Student: This site on a bacterial ParB/Sulfiredoxin domain-containing protein mixes acidic and basic side chains with hydrophobic patches. How can an antibody Fv cover it without burying an unpartnered charge?

The target is: MVFEELLNFPEDVIEQWIKPYAELSGWPPKVGIDGVPTDRWRYLLSLKPLSWWQSGEWVKCKGSLSIHDLSDGSRDSIVKMALAYLTGAKNEYSISMSDMGERLDKISEYLQTHKKLPCSPILYEGVDGLSVADGNHRLCMLYIFQGYFKLPIPEQMQVLVDKEIEYWIYRPVQNVG

The starting Fv is: VH: QVQLVQSGAEVKKPGSSVKVSCKASGGLSRNDYLSWVRQAPGQGLEWMGWIKPSHRRTNYAQKFQGRVIITADESSNTAYMELNSLKSEDTAVYYCAKLLLPDDDPSDEDDDNAKDIWGQGTMVTVSS VL: DIVLTQTPLSLPVSLGDQASISCRSSQSLDSILGPISLHWYLQKPGQSPKLLIYKVSNRASGVPDRFSGSGSGTDFTLKISRVEAEDLGVYFCSQVKNNRKVTFGAGTKLELK

Predicted complex (target, then binder):
Amino acid sequence: MVFEELLNFPEDVIEQWIKPYAELSGWPPKVGIDGVPTDRWRYLLSLKPLSWWQSGEWVKCKGSLSIHDLSDGSRDSIVKMALAYLTGAKNEYSISMSDMGERLDKISEYLQTHKKLPCSPILYEGVDGLSVADGNHRLCMLYIFQGYFKLPIPEQMQVLVDKEIEYWIYRPVQNVG
Amino acid sequence: QVQLVQSGAEVKKPGSSVKVSCKASGGLSRNDYLSWVRQAPGQGLEWMGWIKPSHRRTNYAQKFQGRVIITADESSNTAYMELNSLKSEDTAVYYCAKLLLPDDDPSDEDDDNAKDIWGQGTMVTVSS
Amino acid sequence: DIVLTQTPLSLPVSLGDQASISCRSSQSLDSILGPISLHWYLQKPGQSPKLLIYKVSNRASGVPDRFSGSGSGTDFTLKISRVEAEDLGVYFCSQVKNNRKVTFGAGTKLELK
């Protein structure tokens, strides 16, 4: 499958993020009157028009990626996901994503064994910090293992994991600043 | 033992720019954030933004977005704050500071002797 | 942005008085990500601000025990049990919740009657 609309995307970003969803939802996405993808691609591409994704550049980073570096929206989503998972609290994630616990459990098992994420999370630079394009469940579980949440944590999630991770940052051409 | 030493006072005309330096003696920079905070005469404190020099990442207060540029030179342990399109209401003392921020690594949060560090301040006067 | 509202803006006292300063946040500062990052500073005339209380209730090094902080959610208080001359100046609260963005209250001037 060829992604002519995303020539500036690294092969790794295409393979881990775009291609799996394209196999499920089709490619290229249909766009609405506002130029933004419709249907599932609308949310998968963060409500951005394709032209926004086509004009910028990608940087691969290695280091700590603190939950405090995330945009308000991305951080709030991960906090709500962790709260629902760790306490059973009901919110839009526990109601709208019926397989959330199963996905988080699988990532937990991977972290218990390998001490690192299975693949690099994908983020973009926004006006108020780094926003998660793909990898919310991975980052949620990573942050549980790293001790960011001041809640009772299951014993199997108290093992040490790698402090530094690899991640992708997309930098749009029309600066957010 | 880190000290923040700032460049001297400046007098500027409206519409011009100012660039204030802040040197961190004692080796501050790799995992630290350096903030800029200003205070107009008789007024409160306004946080302008910070830089994490090791990652060259910045975060700006919304009020200053587009007018402020914070940079750092890791080799000289010096940060800079540049404020463009100056107006008379930009007359203030400008501080660099290492403020108490949430840690990047939560396992390091056990320090009972939390401390911030402030530079001496730089008076910037904007007048016609 | 989170707005911090301090009251009063001016607090005239006599030495030996109790003093109480309020800081109200436009949003709850409670978080499962750690202690509440609500801090108090004292700025004496001609000086840079100095950290006084961090994370709501912890005194910074060298701060006497007549200073205490308390609060949660949106409402926080700094108390001075017996005001001394060296306590005069302007008190600021600050918060650091979202994306390490910092905001300050407008300040409370503690001054002699």

Tutor: We can compare replacements, each made on the best design so far, the parent sequence. All structures and binding effects here are predicted, not measured. HC and LC mark the antibody's heavy and light chains, each numbered sequentially.

Student: What does HC L34->I do in the first round?

Tutor: Predicted binding is essentially unchanged, so the parent sequence stays. Neither isomer at this CDR-H1 position makes steady contact with the target.

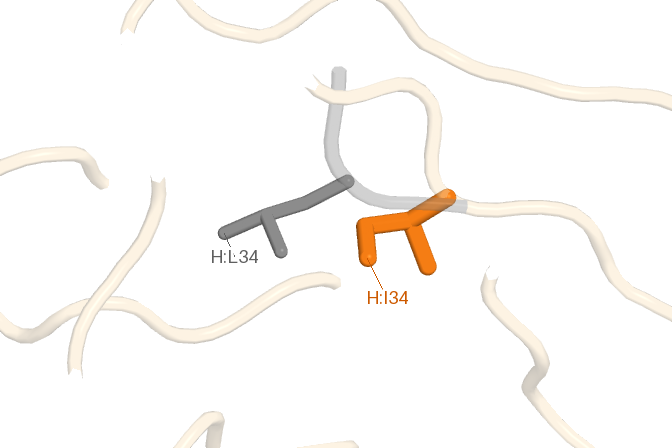
HC L34->I, with no target residue near enough to draw; close-ups show old side chains in gray, new ones in orange and target residues in blue. Here and below, any dashes link polar atoms that lie close in one sampled model; the description keeps to bonds found in a majority of the models.

Student: And LC L33->D?

Tutor: It is expected to be a far weaker binder and is dropped. The CDR-L1 leucine rests against target I67, H68, R75, V79, Y148 and F149, whereas the aspartate variant has no reliable placement. Burying a carboxylate on this largely hydrophobic patch probably costs too much desolvation.

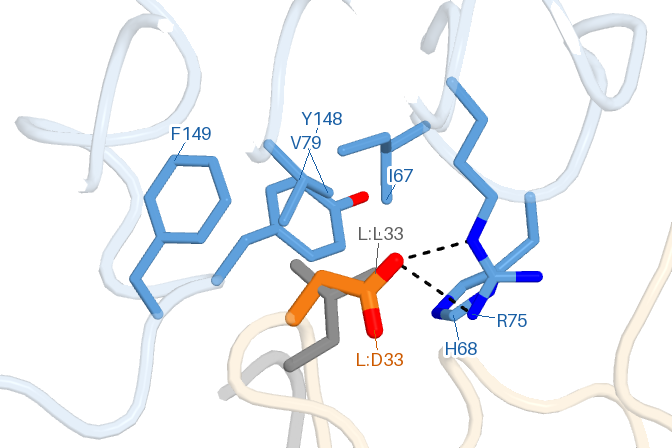
LC L33->D with target I67, H68, R75, V79, Y148 and F149.

Student: What about HC N31->D?

Tutor: The calculation finds little difference, and it is not kept. Neither residue engages the target steadily from CDR-H1, although LC N98 loses its contact with target R75.

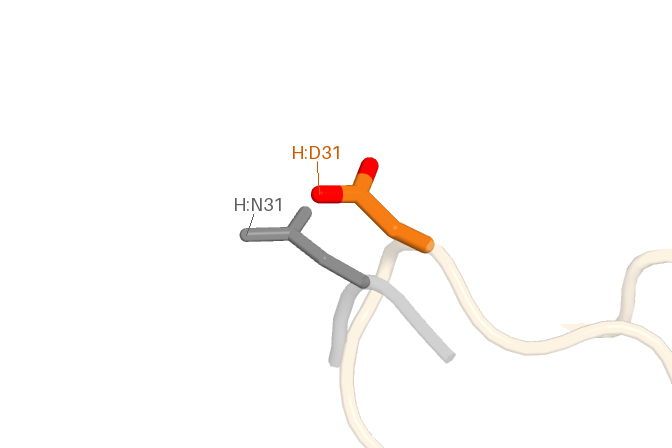
HC N31->D, with no target residue close enough to show.

Student: How does LC L33->V fare?

Tutor: It is a comparable predicted binder, so leucine stays. Valine reaches only target I67 and F149, which suggests that being nonpolar matters more here than covering the whole patch.

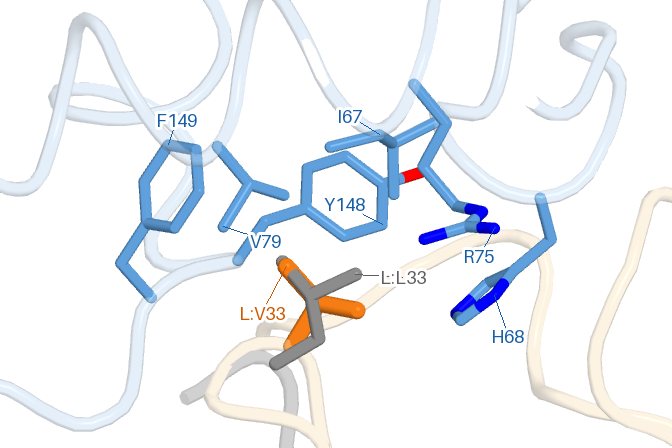
LC L33->V beside target I67, H68, R75, V79, Y148 and F149.

Student: What of HC D104->E with LC N99->L?

Tutor: The calculation has no real preference, and neither is kept. In CDR-H3, the glutamate gives up aspartate's backbone hydrogen bond to target Y148 but escapes the like charge of target D69. In CDR-L3, leucine lies against target D128, whose backbone the asparagine hydrogen-bonded. Salt bridges to target D69 and K163 go, while HC D103 gains a hydrogen bond to target S66, so the effects may cancel.

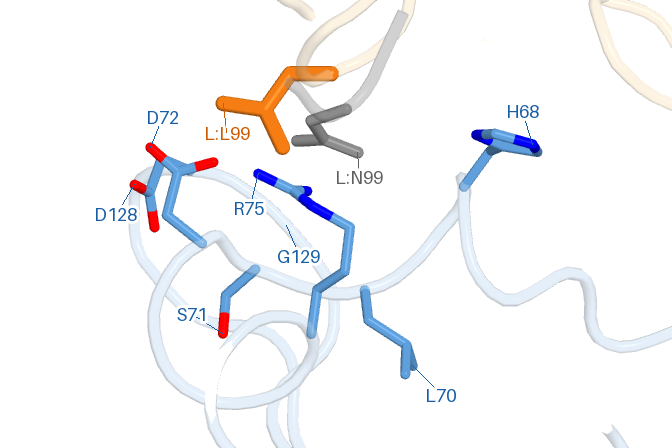
LC N99->L with target H68, L70, S71, D72, R75, D128 and G129.

Student: And HC E109->Q with LC I32->S?

Tutor: The pair is disfavored by the calculation and discarded, with no dependable binding pose. HC E109 has no steady contact, but LC I32 sits against target V79, F149 and L151 and shares a backbone hydrogen bond with target K150. Losing that hydrophobic cover is a plausible cause, though neither replacement is isolated.

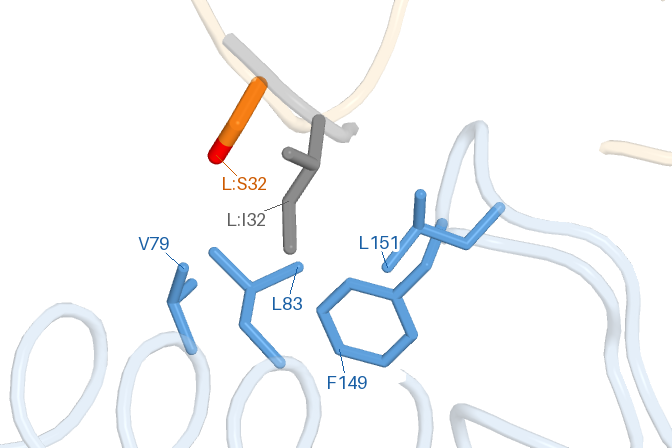
LC I32->S with target V79, L83, F149 and L151.

Student: What about HC D103->G with LC G34->M?

Tutor: This is a poorer predicted binder, also dropped, and its placement is uncertain. HC D103 only grazes target S66, H68 and Y148, and LC G34 brushes target Y148 and K150. Such light contacts explain little; moving glycines in and out may disturb loop shape.

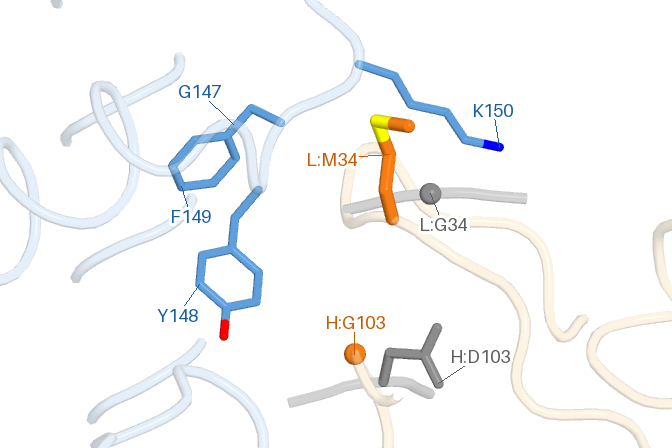
LC G34->M and HC D103->G with target G147, Y148, F149 and K150.

Student: What does LC L33->I give?

Tutor: It is expected to bind about as well, so the parent sequence stands. Isoleucine keeps leucine's contacts except target Y148, consistent with a patch that accepts various aliphatic shapes.

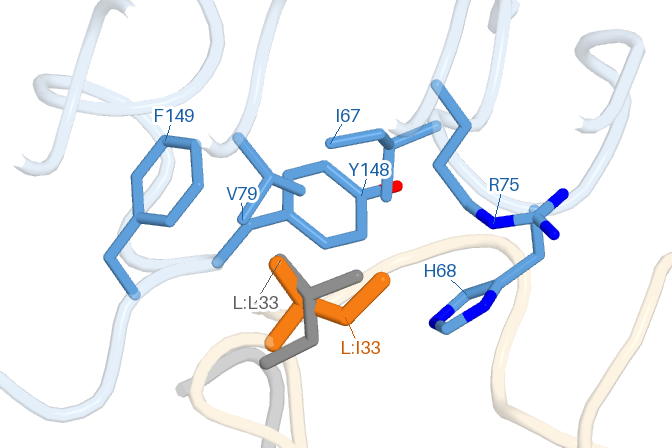
LC L33->I against target I67, H68, R75, V79, Y148 and F149.

Student: How about HC N31->D, HC Y33->R and LC D30->E together?

Tutor: They are strongly favored by the calculation and form the new parent sequence. The pose shifts. HC R33 in CDR-H1 makes a salt bridge with target D69, which tyrosine hardly reached, while HC R57 loses its own. HC D31 now hydrogen-bonds to the backbone of target S64, and LC E30 just brushes target K150 from CDR-L1.

Elsewhere, HC H55 gains a hydrogen bond to target Y167, and HC D103 to target S66 and Y148. HC D104 loses its bond to target Y148 but no longer crowds target D69. Since HC N31->D alone changes little, the gain probably needs another of the replacements, though none can claim sole credit.

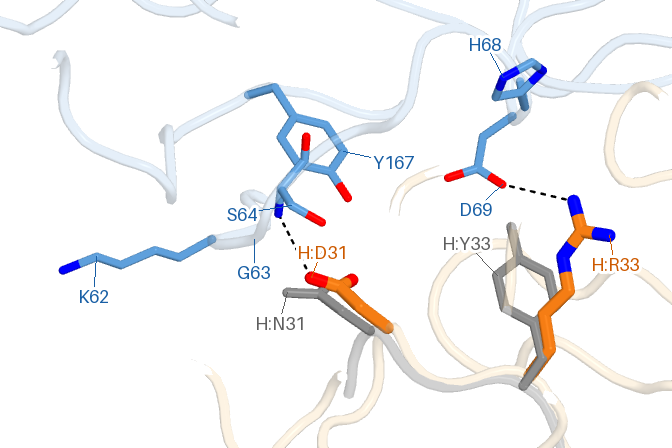
HC N31->D and HC Y33->R with target K62, G63, S64, H68, D69 and Y167, the old binder overlaid on the new pose.

Student: What happens with HC D31->S?

Tutor: It is a better predicted binder and is carried forward. Aspartate's hydrogen bond to the target S64 backbone disappears, and serine makes no steady contact here, so contacts do not explain the gain. A neutral residue may be cheaper to desolvate.

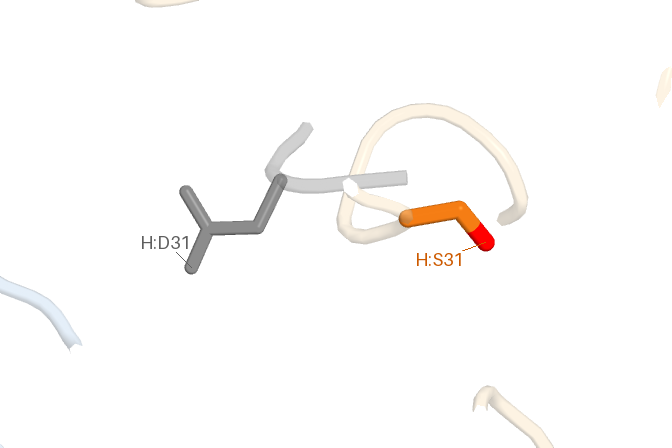
HC D31->S, the old binder overlaid on the new pose, with no target residue near enough to draw.

Student: And HC H55->Q with HC L101->T?

Tutor: A stronger binder is expected, and both join the parent sequence. In CDR-H2, histidine lies against target D69 and L130 and hydrogen-bonds to target Y167. Glutamine bonds to both target D69 and Y167 and rests on target Y167 and I169; its flexible amide can donate and accept, which may suit this spot. LC N99 also gains a bond to target D69, while LC I32 loses its backbone bond to target K150. HC 101 in CDR-H3 has no steady contact either way, but could still influence the loop.

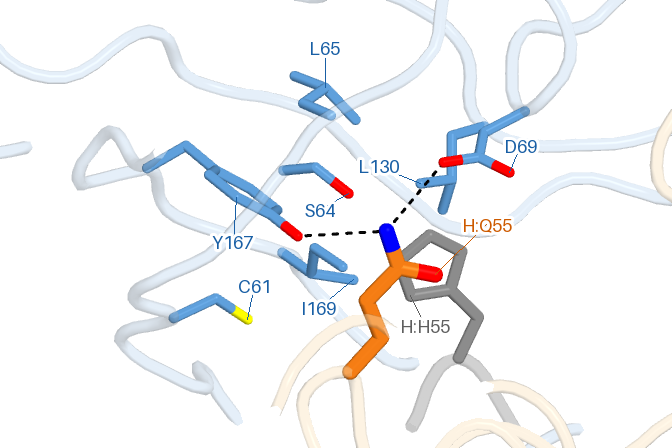
HC H55->Q with target C61, S64, L65, D69, L130, Y167 and I169.

Student: What does HC R56->W do?

Tutor: Predicted affinity hardly moves, so arginine stays. In CDR-H2 it forms a salt bridge with target E57 and touches target V59, but sits near positive target R171. Tryptophan contacts target V59 and R171, with a backbone hydrogen bond to the latter. Lost attraction seems balanced by packing and relieved repulsion.

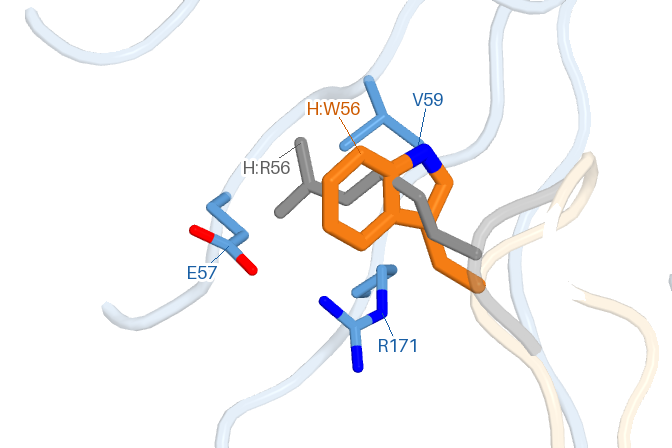
HC R56->W with target E57, V59 and R171.

Student: What about HC Q55->L, HC D103->T and LC I32->D?

Tutor: That combination is a much poorer predicted binder and is dropped. HC L55 touches target D69 but cannot reproduce glutamine's hydrogen bonds. HC T103 loses aspartate's bonds to target S66 and Y148. LC D32 puts a charge against target V79 and L83, where isoleucine contacted the latter. Any could contribute, and a regained salt bridge from HC R33 to target D69 does not compensate.

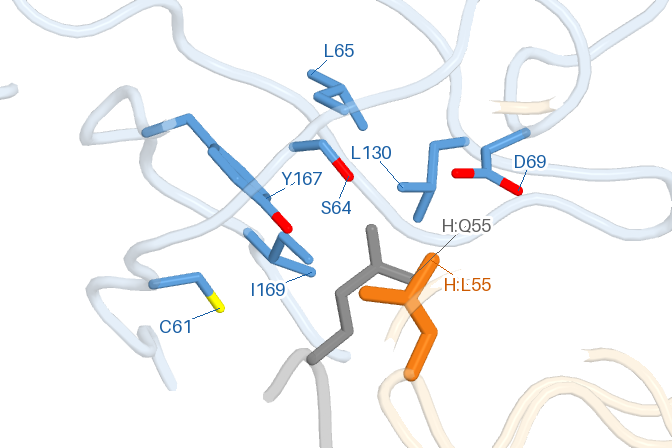
HC Q55->L with target C61, S64, L65, D69, L130, Y167 and I169.

Student: And HC S31->G, LC P35->R and LC N99->F?

Tutor: The calculation heavily disfavors them, finding no convincing pose, so none is kept. In the current parent sequence, HC S31 does hydrogen-bond to target S64, and LC N99 bonds to target D69 and, backbone to backbone, to target H68. Glycine and phenylalanine lack those polar side chains. LC P35 grazes target K150, which arginine might repel. Their separate effects are unknown.

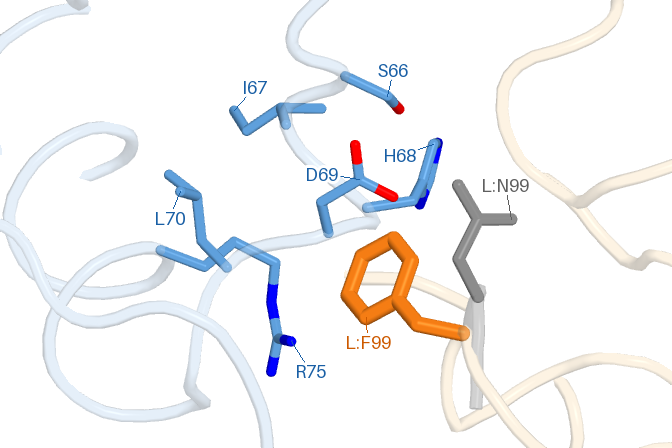
LC N99->F with target S66, I67, H68, D69, L70 and R75, the variant overlaid on the earlier pose.

Student: What of HC D103->P with LC N99->G?

Tutor: It is expected to bind far more weakly and is set aside. The pose moves, and both new residues merely skim target H68, losing the old hydrogen bonds to target S66, Y148, H68 and D69. HC Q55 loses its bonds too, and HC D104 approaches like-charged target D69. These polar contacts may depend on one another.

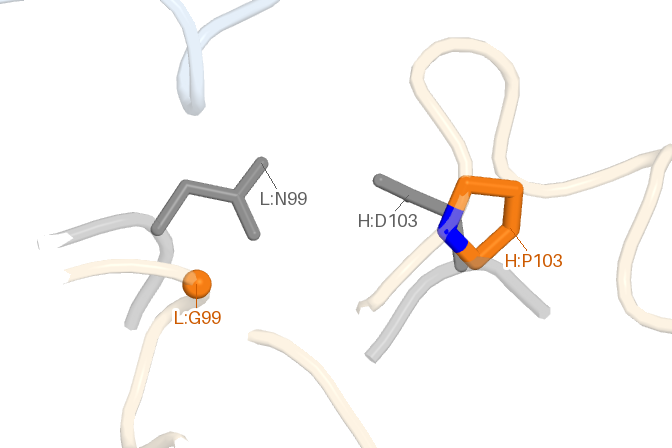
LC N99->G and HC D103->P, the old binder overlaid on the new pose, with no target residue near enough to draw.

Student: Which design is best overall?

Tutor: The one from round eleven, carrying HC N31->S, HC Y33->R, HC H55->Q, HC L101->T and LC D30->E. It is a far better predicted binder than the start, with a confidently modelled interface.

Its sequence is: VH: QVQLVQSGAEVKKPGSSVKVSCKASGGLSRSDRLSWVRQAPGQGLEWMGWIKPSQRRTNYAQKFQGRVIITADESSNTAYMELNSLKSEDTAVYYCAKLLTPDDDPSDEDDDNAKDIWGQGTMVTVSS VL: DIVLTQTPLSLPVSLGDQASISCRSSQSLESILGPISLHWYLQKPGQSPKLLIYKVSNRASGVPDRFSGSGSGTDFTLKISRVEAEDLGVYFCSQVKNNRKVTFGAGTKLELK

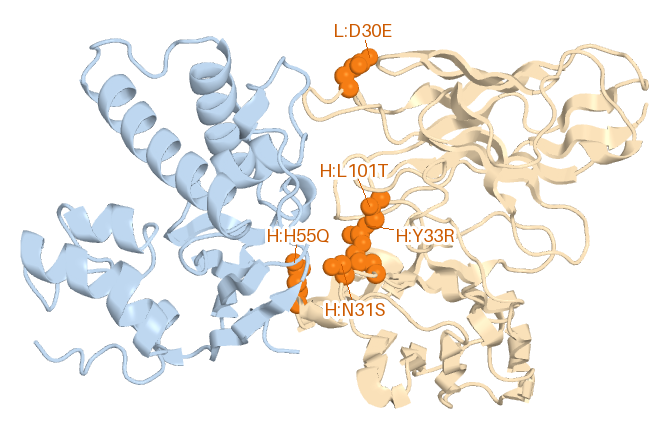
The final complex, with the target pale blue, the binder pale orange and side chains differing from the start as orange spheres.

Student: So what does this target want?

Tutor: The predictions favor an aliphatic residue at LC 33, against target I67, V79 and F149, and probably a hydrophobic LC 32 near target L83. They favor polar partners around target D69: in the final model, HC K52 supplies the salt bridge, and HC Q55 and LC N99 the hydrogen bonds. HC D103 bonds to target S66 and Y148, and serine is preferred to aspartate at HC 31. HC R57 pairs with target E125 and LC R100 with target D72 and D128, while HC 56 accepts arginine or tryptophan. The calculations argue against aspartate on the hydrophobic patch, and against combinations that strip the hydrogen bonds around target S66 and D69.